Mutating a nanobody against a Brevundimonas TfoX/Sxy family protein

The target, a TfoX/Sxy family protein from an unclassified Brevundimonas, or possibly one domain of it: MIFALLDDGVVWLKGDDALGEAFVAAGSRPFTFPTKDGRTMSMSYWTLPETALDDPEEAVAWARRSLEVAVKKASGKKPRPVT

The starting binder, a 121-residue nanobody: QVQLVESGGGLVQAGGSLRLSCAASGYTDNIVLMGWFRQAPGKEREGVAAMFIDVGFTLYADSVKGRFTISRDKGKNTVYLQMDSLKPEDTATYYCAAFVVTEDGKPYDQWGQGTQVTVSS

Predicted starting complex, target first:
Amino acid sequence: MIFALLDDGVVWLKGDDALGEAFVAAGSRPFTFPTKDGRTMSMSYWTLPETALDDPEEAVAWARRSLEVAVKKASGKKPRPVT
Amino acid sequence: QVQLVESGGGLVQAGGSLRLSCAASGYTDNIVLMGWFRQAPGKEREGVAAMFIDVGFTLYADSVKGRFTISRDKGKNTVYLQMDSLKPEDTATYYCAAFVVTEDGKPYDQWGQGTQVTVSS
């Protein structure tokens, strides 16, 4: 299960609409990329807030919320066990 | 279930160094973050250092930056806290914590029993 990415020294955390609003309120930015036709698309990832970089308890709190979202998103695609 | 065992605590003079170890065993493949926390008598627990295990990213409380270093072994099952330039204010019980996702996708925390660090002036 993937909830965190490291890109160019920046940690990105998985979110949903509600958690993304909390990320933005904390100063985070969404992960975006341009499309072929000039539009901007986004993925469900936001930067770890800069205040968390020197506050491990805050970082853990964000990570926990991100994990809960990542687990919820994966539950609709849960692979069946192979015996 | 994950089990965590801390070691490496002790008594040291101010300016000295200690290295704490946290060995994880059991269902360790689902650990997503590990960290060090500390609590002095009569004070709230505070975060010291943390590592995002998959990506290896580390972060620290302001009070320990430049003095403490979190690291891990090759197998990702043991994390360390190298504590240099120790001060009496670093005196506390140090706990390792792991942030884990179960096989059925439920997140939980696991905590060690703690190891005492005492820094004398």
């Amino acid at each position: 299960m993937i909830f965190a990415l490291l890109d160019d020294g920046v940690v990105w955390l998985k979110g949903d609409d509600a958690l993304g609003e909390a990320f933005v309120a904390a100063g985070s930015r969404p992960f975006t990329f341009p499309t072929k036709d000039g539009r901007t698309m986004s993925m469900s990832y936001w930067t770890l807030p800069e205040t968390a970089l020197d506050d491990p308890e805050e970082a853990v709190a964000w990570a926990r919320r991100s994990l809960e979202v990542a687990v919820k998103k994966a539950s609709g695609k849960k692979p069946r066990p192979v015996t | 279930q994950v089990q965590l065992v801390e070691s490496g605590g002790g008594l040291v003079q101010a300016g000295g160094s200690l290295r704490l170890s946290c060995a994880a065993s059991g269902y360790t493949d689902n650990i997503v973050l590990m960290g060090w926390f500390r609590q002095a008598p009569g004070k709230e627990r505070e975060g010291v250092a943390a590592m995002f295990i998959d990506v290896g990213f580390t972060l620290y409380a302001d009070s320990v930056k430049g003095r403490f270093t979190i690291s891990r072994d090759k197998g990702k099952n043991t994390v360390y806290l190298q504590m240099d330039s120790l001060k009496p204010e670093d005196t506390a019980t140090y706990y390792c914590a792991a942030f884990v996702v179960t096989e059925d996708g439920k997140p939980y925390d696991q905590w060690g029993q703690g190891t005492q660090v005492t820094v004398s002036s």

The target site combines a largely hydrophobic strand surface (A4, L5, L6, V11 and L13, with F3 in the adjoining loop) and a mostly helical stretch from A52 to V71. The helical part mixes nonpolar residues such as L53, P56, V60 and L67 with the charged D54, E57 and R64.

The starting binder covers the strands and the beginning of the helical stretch with CDR2 residues F52, V55, F57 and L59. CDR1 contributes V32 and L33, and CDR3 contributes F99 and V101. Binder R45 and D109 form salt bridges with target E57 and R64, respectively. Numbering is sequential along each chain and follows no antibody scheme.

All structures here are models, and every effect on binding is an estimate that no experiment has tested. Each step mutates the running best, initially the starting binder, and is compared with it.

Step 1 combines F57W, L59M and F99V, and computed binding goes down sharply. The original side chains cover target L6, V11 and L53 (F57), L53, P56 and A59 (L59), and V60 and R64 (F99). The variant cannot be placed reliably on the target. All the replacements are hydrophobic, so size or shape may be the problem, but their effects cannot be separated.

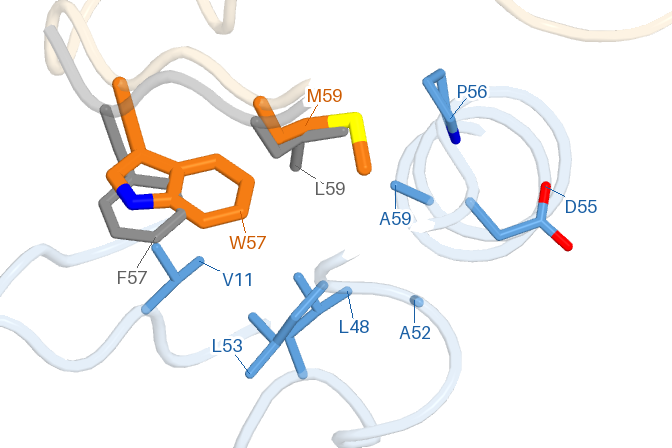
Binder L59M and F57W near target V11, L53, P56 and A59, with old side chains gray, new ones orange and target residues blue. Here and below, any dashes link polar atoms that lie close in one sampled model; the text counts only contacts that most of the models share.

Step 2, with V32I, A50F, L59F and G105I, scores far below the running best. Binder A50 and G105 only graze target P56 and V71, while V32 rests on target F3 and L67. Each mutation adds bulk, and no dependable pose emerges. Crowding is plausible, especially with two new rings near target P56.

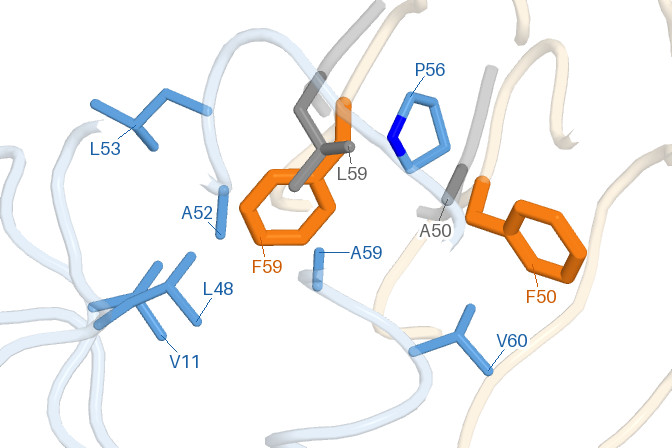
Binder L59F and A50F near target L53, P56, A59 and V60.

Step 3 introduces V55I, V101T and P107L, which together are predicted to improve binding. Where V55 meets only target L6, the longer I55 also reaches A4, L5 and V11. T101 keeps target L67 but lets go of M1. P107 hardly reaches target E68, whereas L107 lies against R64 and L67 and makes a backbone hydrogen bond to R64. Binder F52 also gains target A4. Fuller nonpolar coverage probably helps, though no mutation can take sole credit. All three are carried forward.

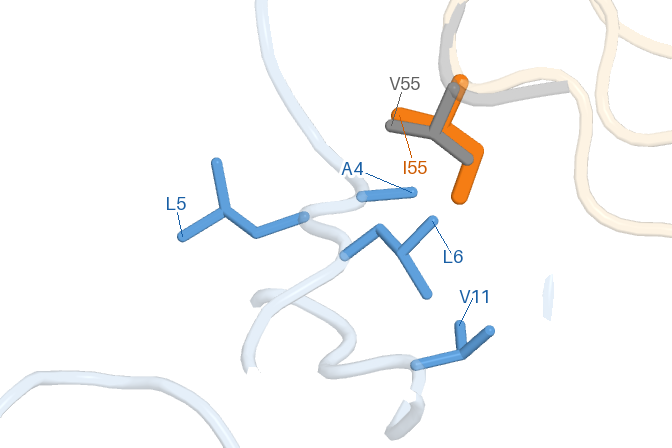
Binder V55I beside target A4, L5, L6 and V11.

In step 4, F52V, I55Q and G105P make the design far less likely to bind, by the model. The ring that covers target F3, A4 and A63 is removed, a polar amide replaces isoleucine on the hydrophobic strands, and proline constrains CDR3. Any of these could explain why the complex is no longer modeled convincingly.

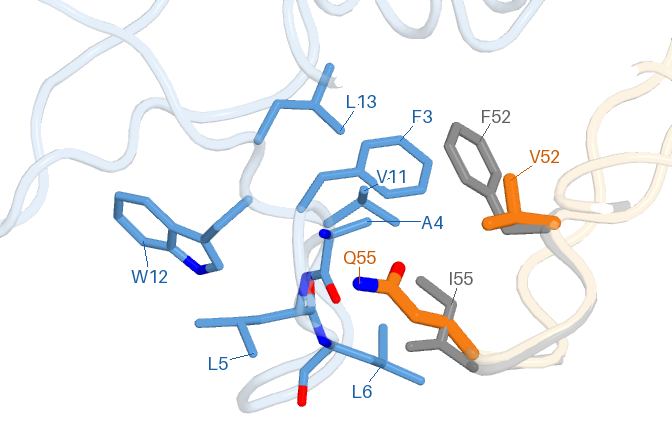
Binder I55Q and F52V, overlaid on the earlier pose, with target F3, A4, L6 and V11.

Step 5 makes the single mutation F99E, which is predicted to impair binding severely. F99 sits on target V60, and the glutamate variant has no trustworthy pose. Target R64 is near enough to suggest a salt bridge, but the position appears to need nonpolar bulk more than a complementary charge.

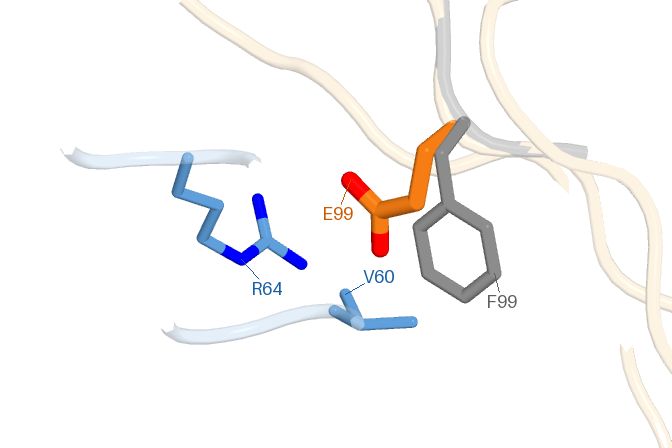
Binder F99E, overlaid on the earlier pose, with target V60 and R64.

Step 6 tests L59F alone, and computed binding drops steeply. The ring keeps target L53 and A59 and reaches L48, but gives up P56, while binder F52 loses target A4. A rigid ring probably fits this spot poorly and disturbs the rest of CDR2.

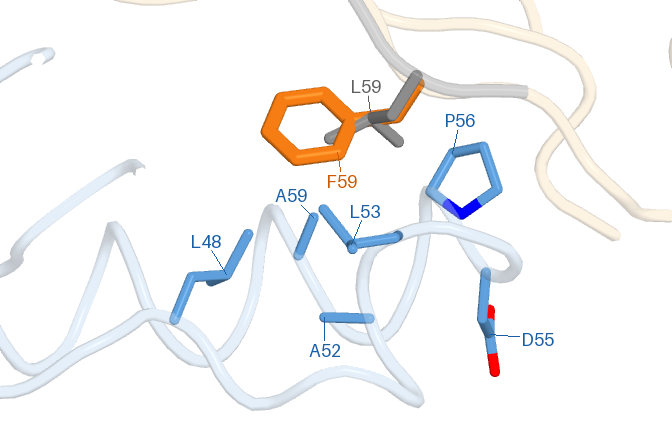
Binder L59F among target L48, L53, P56 and A59.

With V32A, F52V and G105V, step 7 scores far below the running best. A32 holds target F3 and adds L67, and V105 reaches target V71 and S75. V52, however, retains only target F3, dropping A4 and A63, and binder I55 and L59 lose target V11 and L53, respectively. The thinning of CDR2 contacts seems to outweigh the gains, which include a restored salt bridge between binder R45 and target E57.

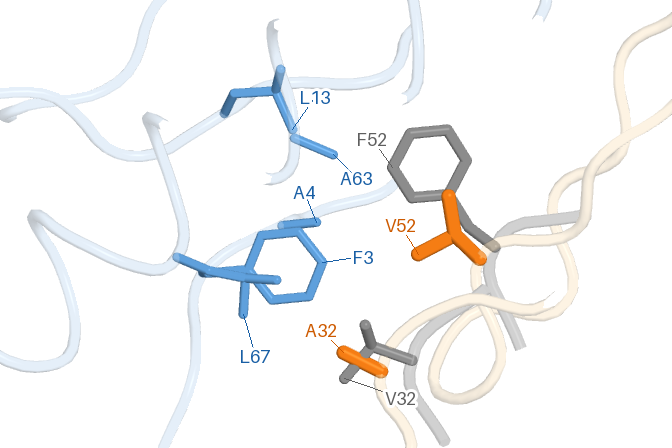
Binder F52V and V32A near target F3, A4, A63 and L67.

Step 8 brings L33M, L59Q and D104E, and is predicted to diminish binding greatly. Beforehand, binder L33 touches target A63, D104 just brushes target V71, and L59 covers target L53, P56 and A59. Afterward the model finds no reliable arrangement. A polar glutamine on that nonpolar patch is one suspect.

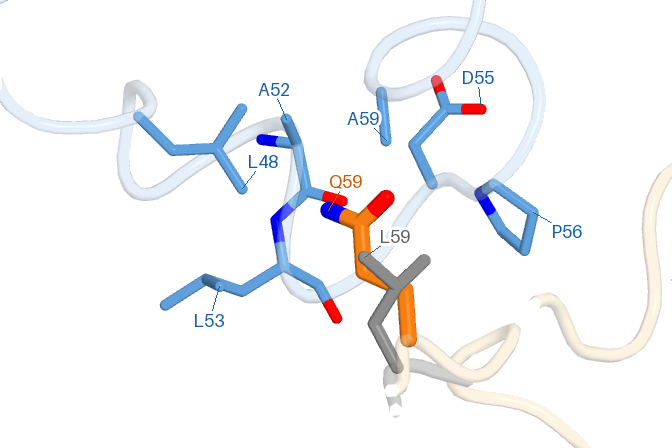
Binder L59Q, overlaid on the earlier pose, with target L53, P56 and A59.

Step 9 makes F99W alone, and computed binding goes up. Tryptophan rests on target V60 just as phenylalanine does. Elsewhere, binder R45 pairs with target E57 and binder F52 gains target L13, while binder L59 loses target L53. The larger ring may cover V60 more fully or settle the interface differently, though its own contacts do not explain the gain. W99 joins the running best.

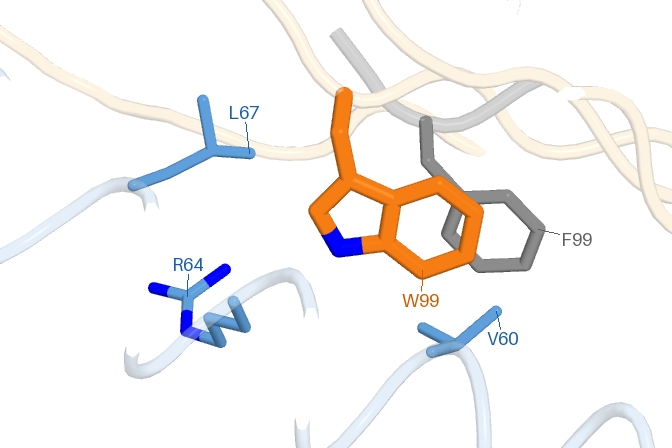
Binder F99W beside target V60, R64 and L67.

Step 10, combining F52L, F57G, T101G and L107Q, is far less likely to bind, by the model. It strips both CDR2 rings from the target's strand surface, removes the side chain touching target M1 and V71, and puts an amide where leucine meets target R64 and L67. With so much nonpolar surface gone, the lack of a credible pose is understandable.

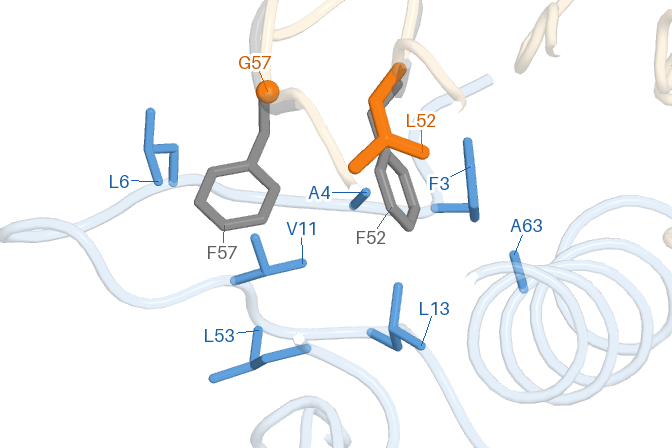
Binder F52L and F57G, overlaid on the earlier pose, with target F3, L6, V11 and L13.

In step 11, I55L, L59S, G105L and L107R are predicted to impair binding heavily. S59 hydrogen-bonds to the backbone of target A52 and L53 but leaves A59. L55 misses target V11, L105 still only skims target V71, and R107 brings positive charge close to target R64. The binder shifts, and its F52 loses target F3 and A4. The new hydrogen bonds apparently cannot offset lost packing and likely repulsion.

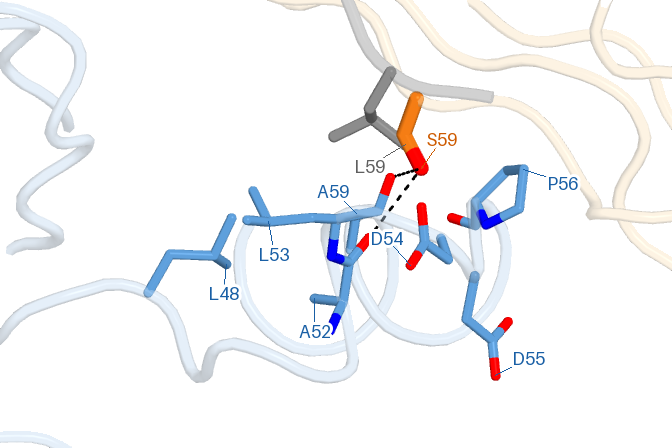
Binder L59S near target A52, L53, P56 and A59.

Step 12 applies A50Q, F52M, L107I and D109N, and computed binding falls a long way. No pose is well supported. The mutations add a larger polar group near target P56 and V60, remove the ring at binder position 52, reshape the side chain on target R64 and L67, and neutralize the salt bridge partner of R64. Each could contribute.

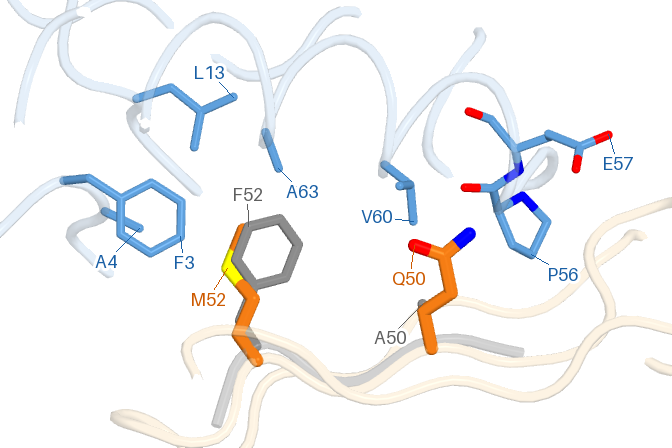
Binder F52M and A50Q, overlaid on the earlier pose, with target F3, L13, P56 and V60.

Step 13, M34I alone, leaves computed binding essentially unchanged. Neither side chain makes lasting contact with the target, which fits a neutral result. The running best keeps M34.

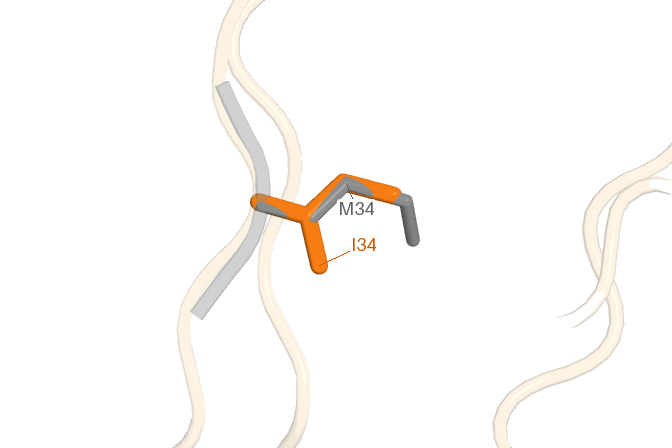
Binder M34I, with no target residue close enough to draw.

Step 14 changes the neighbor with L33N, which is predicted to diminish binding drastically. L33 lies against target V60, and with asparagine the binder cannot be positioned with any certainty. The sizes are similar, so burying a polar amide against a nonpolar surface is the likely cost.

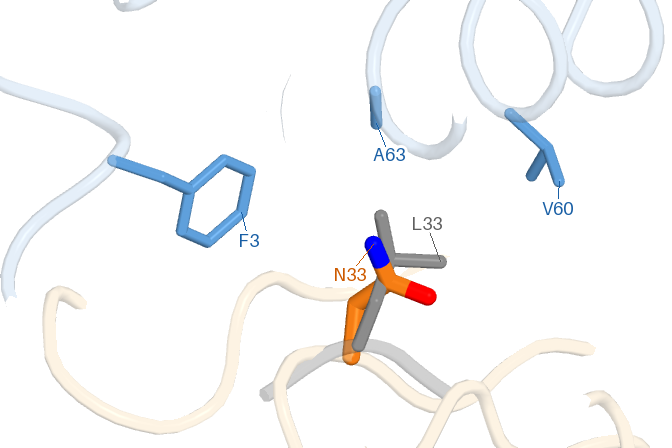
Binder L33N, overlaid on the earlier pose, with target F3, V60 and A63.

Step 15, with A50G, F57R and T101S, scores far below the running best and yields no reliable complex. Binder positions 50 and 101 each lose a methyl group, near target V60 and V71 respectively. The more drastic change replaces the ring on target L6, V11 and L53 with a charged side chain, which that greasy surface probably accommodates badly.

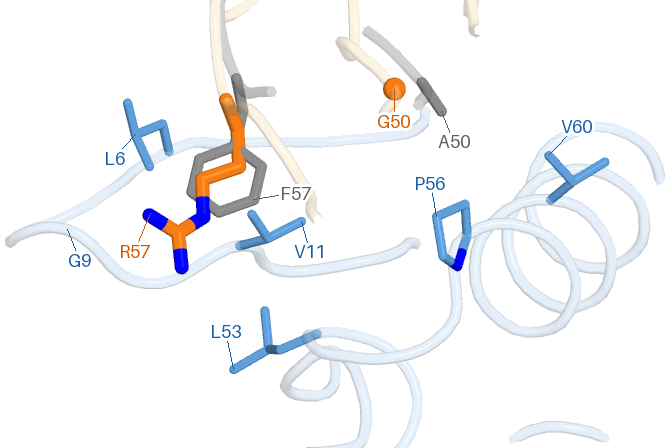
Binder F57R and A50G near target L6, V11, L53 and V60.

Step 16 combines L59I, G105N, K106Y and D109E, and computed binding goes down markedly. I59 keeps target P56 and A59 and adds L53, and E109 preserves the salt bridge to target R64. N105 and Y106 make only glancing contacts around target V71. Binder F52 loses target L13, but the contacts offer little explanation for so large a drop.

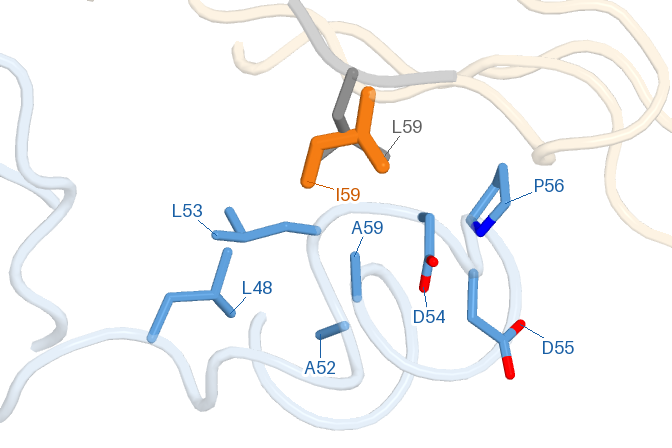
Binder L59I among target A52, L53, P56 and A59.

Step 17 tries F52A, L59I and L107V, leaving the design much less likely to bind, by the model. I59 again adds target L53. V107 keeps target L67 and trades packing on R64 for a backbone hydrogen bond to it and contact with E68. Binder A52 loses all of the ring's contacts, and binder I55 comes away from target A4, L5 and L6. This suggests that F52 also helps hold its neighbors on the strands.

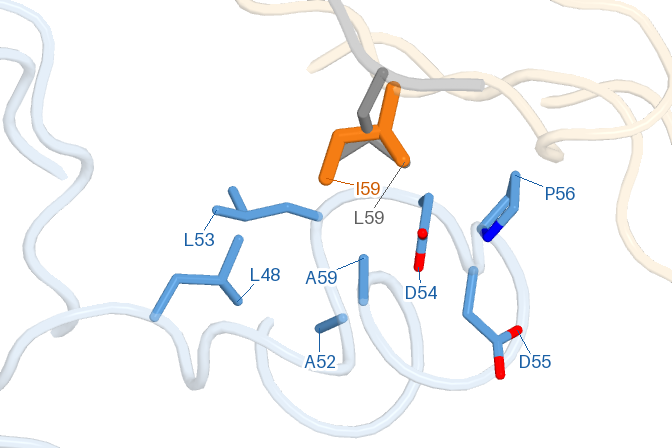
Binder L59I beside target L53, P56 and A59.

Step 18 introduces V32A, M34I, T58G and D104T, and is predicted to boost binding. A32 touches target F3 as well as L67, while the other mutated positions have no stable target contact before or after. In the framework, binder G47 gains a backbone hydrogen bond to target E57 and binder A61 meets target P56, as the R45 salt bridge disappears. The benefit may come from a subtle reseating of the binder. M34I was neutral alone and the others are not isolated, so the cause stays open. All four are carried forward.

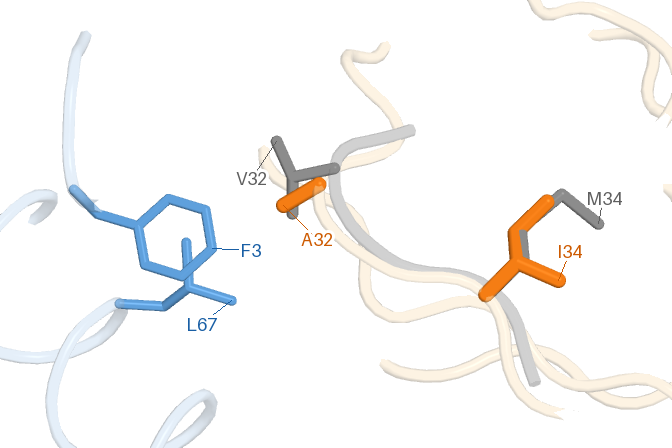
Binder V32A and M34I, with target F3 and L67.

Step 19 makes L107W, which scores below the running best. Leucine here touches target L67, while tryptophan adds R64 and E68 and donates a hydrogen bond to E68. The contacts do not explain the decline, a reminder that touching more of the target need not raise predicted affinity. L107 stays.

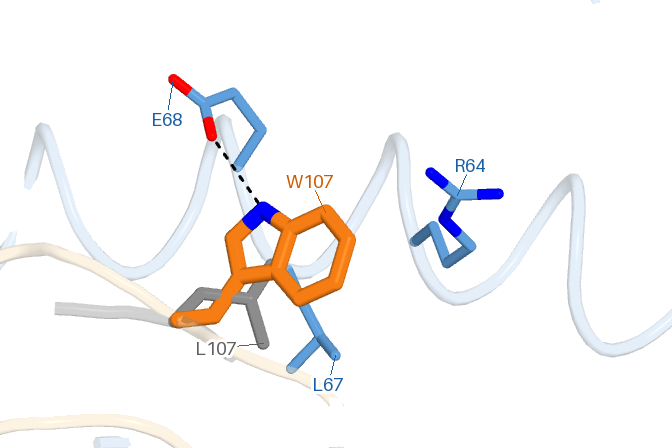
Binder L107W beside target R64, L67 and E68.

The best design overall comes from step 18 and carries V32A, M34I, V55I, T58G, F99W, V101T, D104T and P107L. Its interface is modeled with confidence, and its computed binding is far above that of the starting binder.

Its sequence: QVQLVESGGGLVQAGGSLRLSCAASGYTDNIALIGWFRQAPGKEREGVAAMFIDIGFGLYADSVKGRFTISRDKGKNTVYLQMDSLKPEDTATYYCAAWVTTETGKLYDQWGQGTQVTVSS

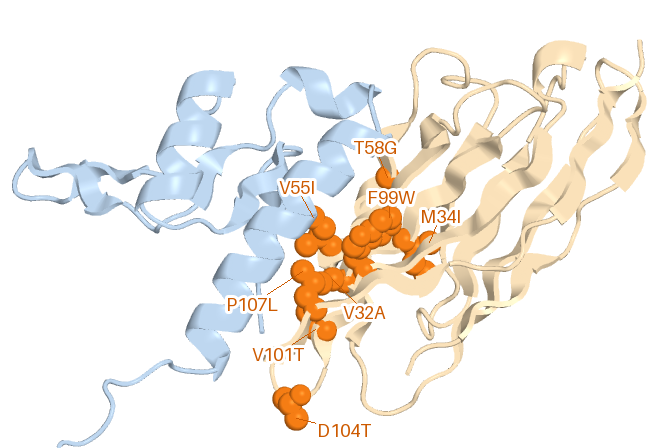
The final complex, with the target pale blue, the binder pale orange and side chains that differ from the start as orange spheres.

For this target, the predictions favor a continuous, well-fitted hydrophobic surface. In binder CDR2, that means F52 over target F3, A4, L13 and A63, I55 along the strands, F57 over target L6, V11 and L53, and L59 against target P56 and A59. Every variant that replaces F52, F57 or L59 fares much worse in the model, although only L59F is tested alone.

Along the target's helical stretch, single mutations support a large aromatic at binder position 99, preferably tryptophan, leucine over asparagine at 33, and leucine over tryptophan at 107. Binder A32 and T101 suit the edge near target F3, M1 and V71, though their evidence comes from combinations. The salt bridges are less clearly needed, since neither starting pair is a steady feature of the final model.

The predictions argue against polar or charged side chains on the nonpolar patches, shrinking the aromatic anchors, and placing a ring at binder position 59. More tentatively, they disfavor positive charge beside target R64 and extra bulk at binder positions 50 and 105.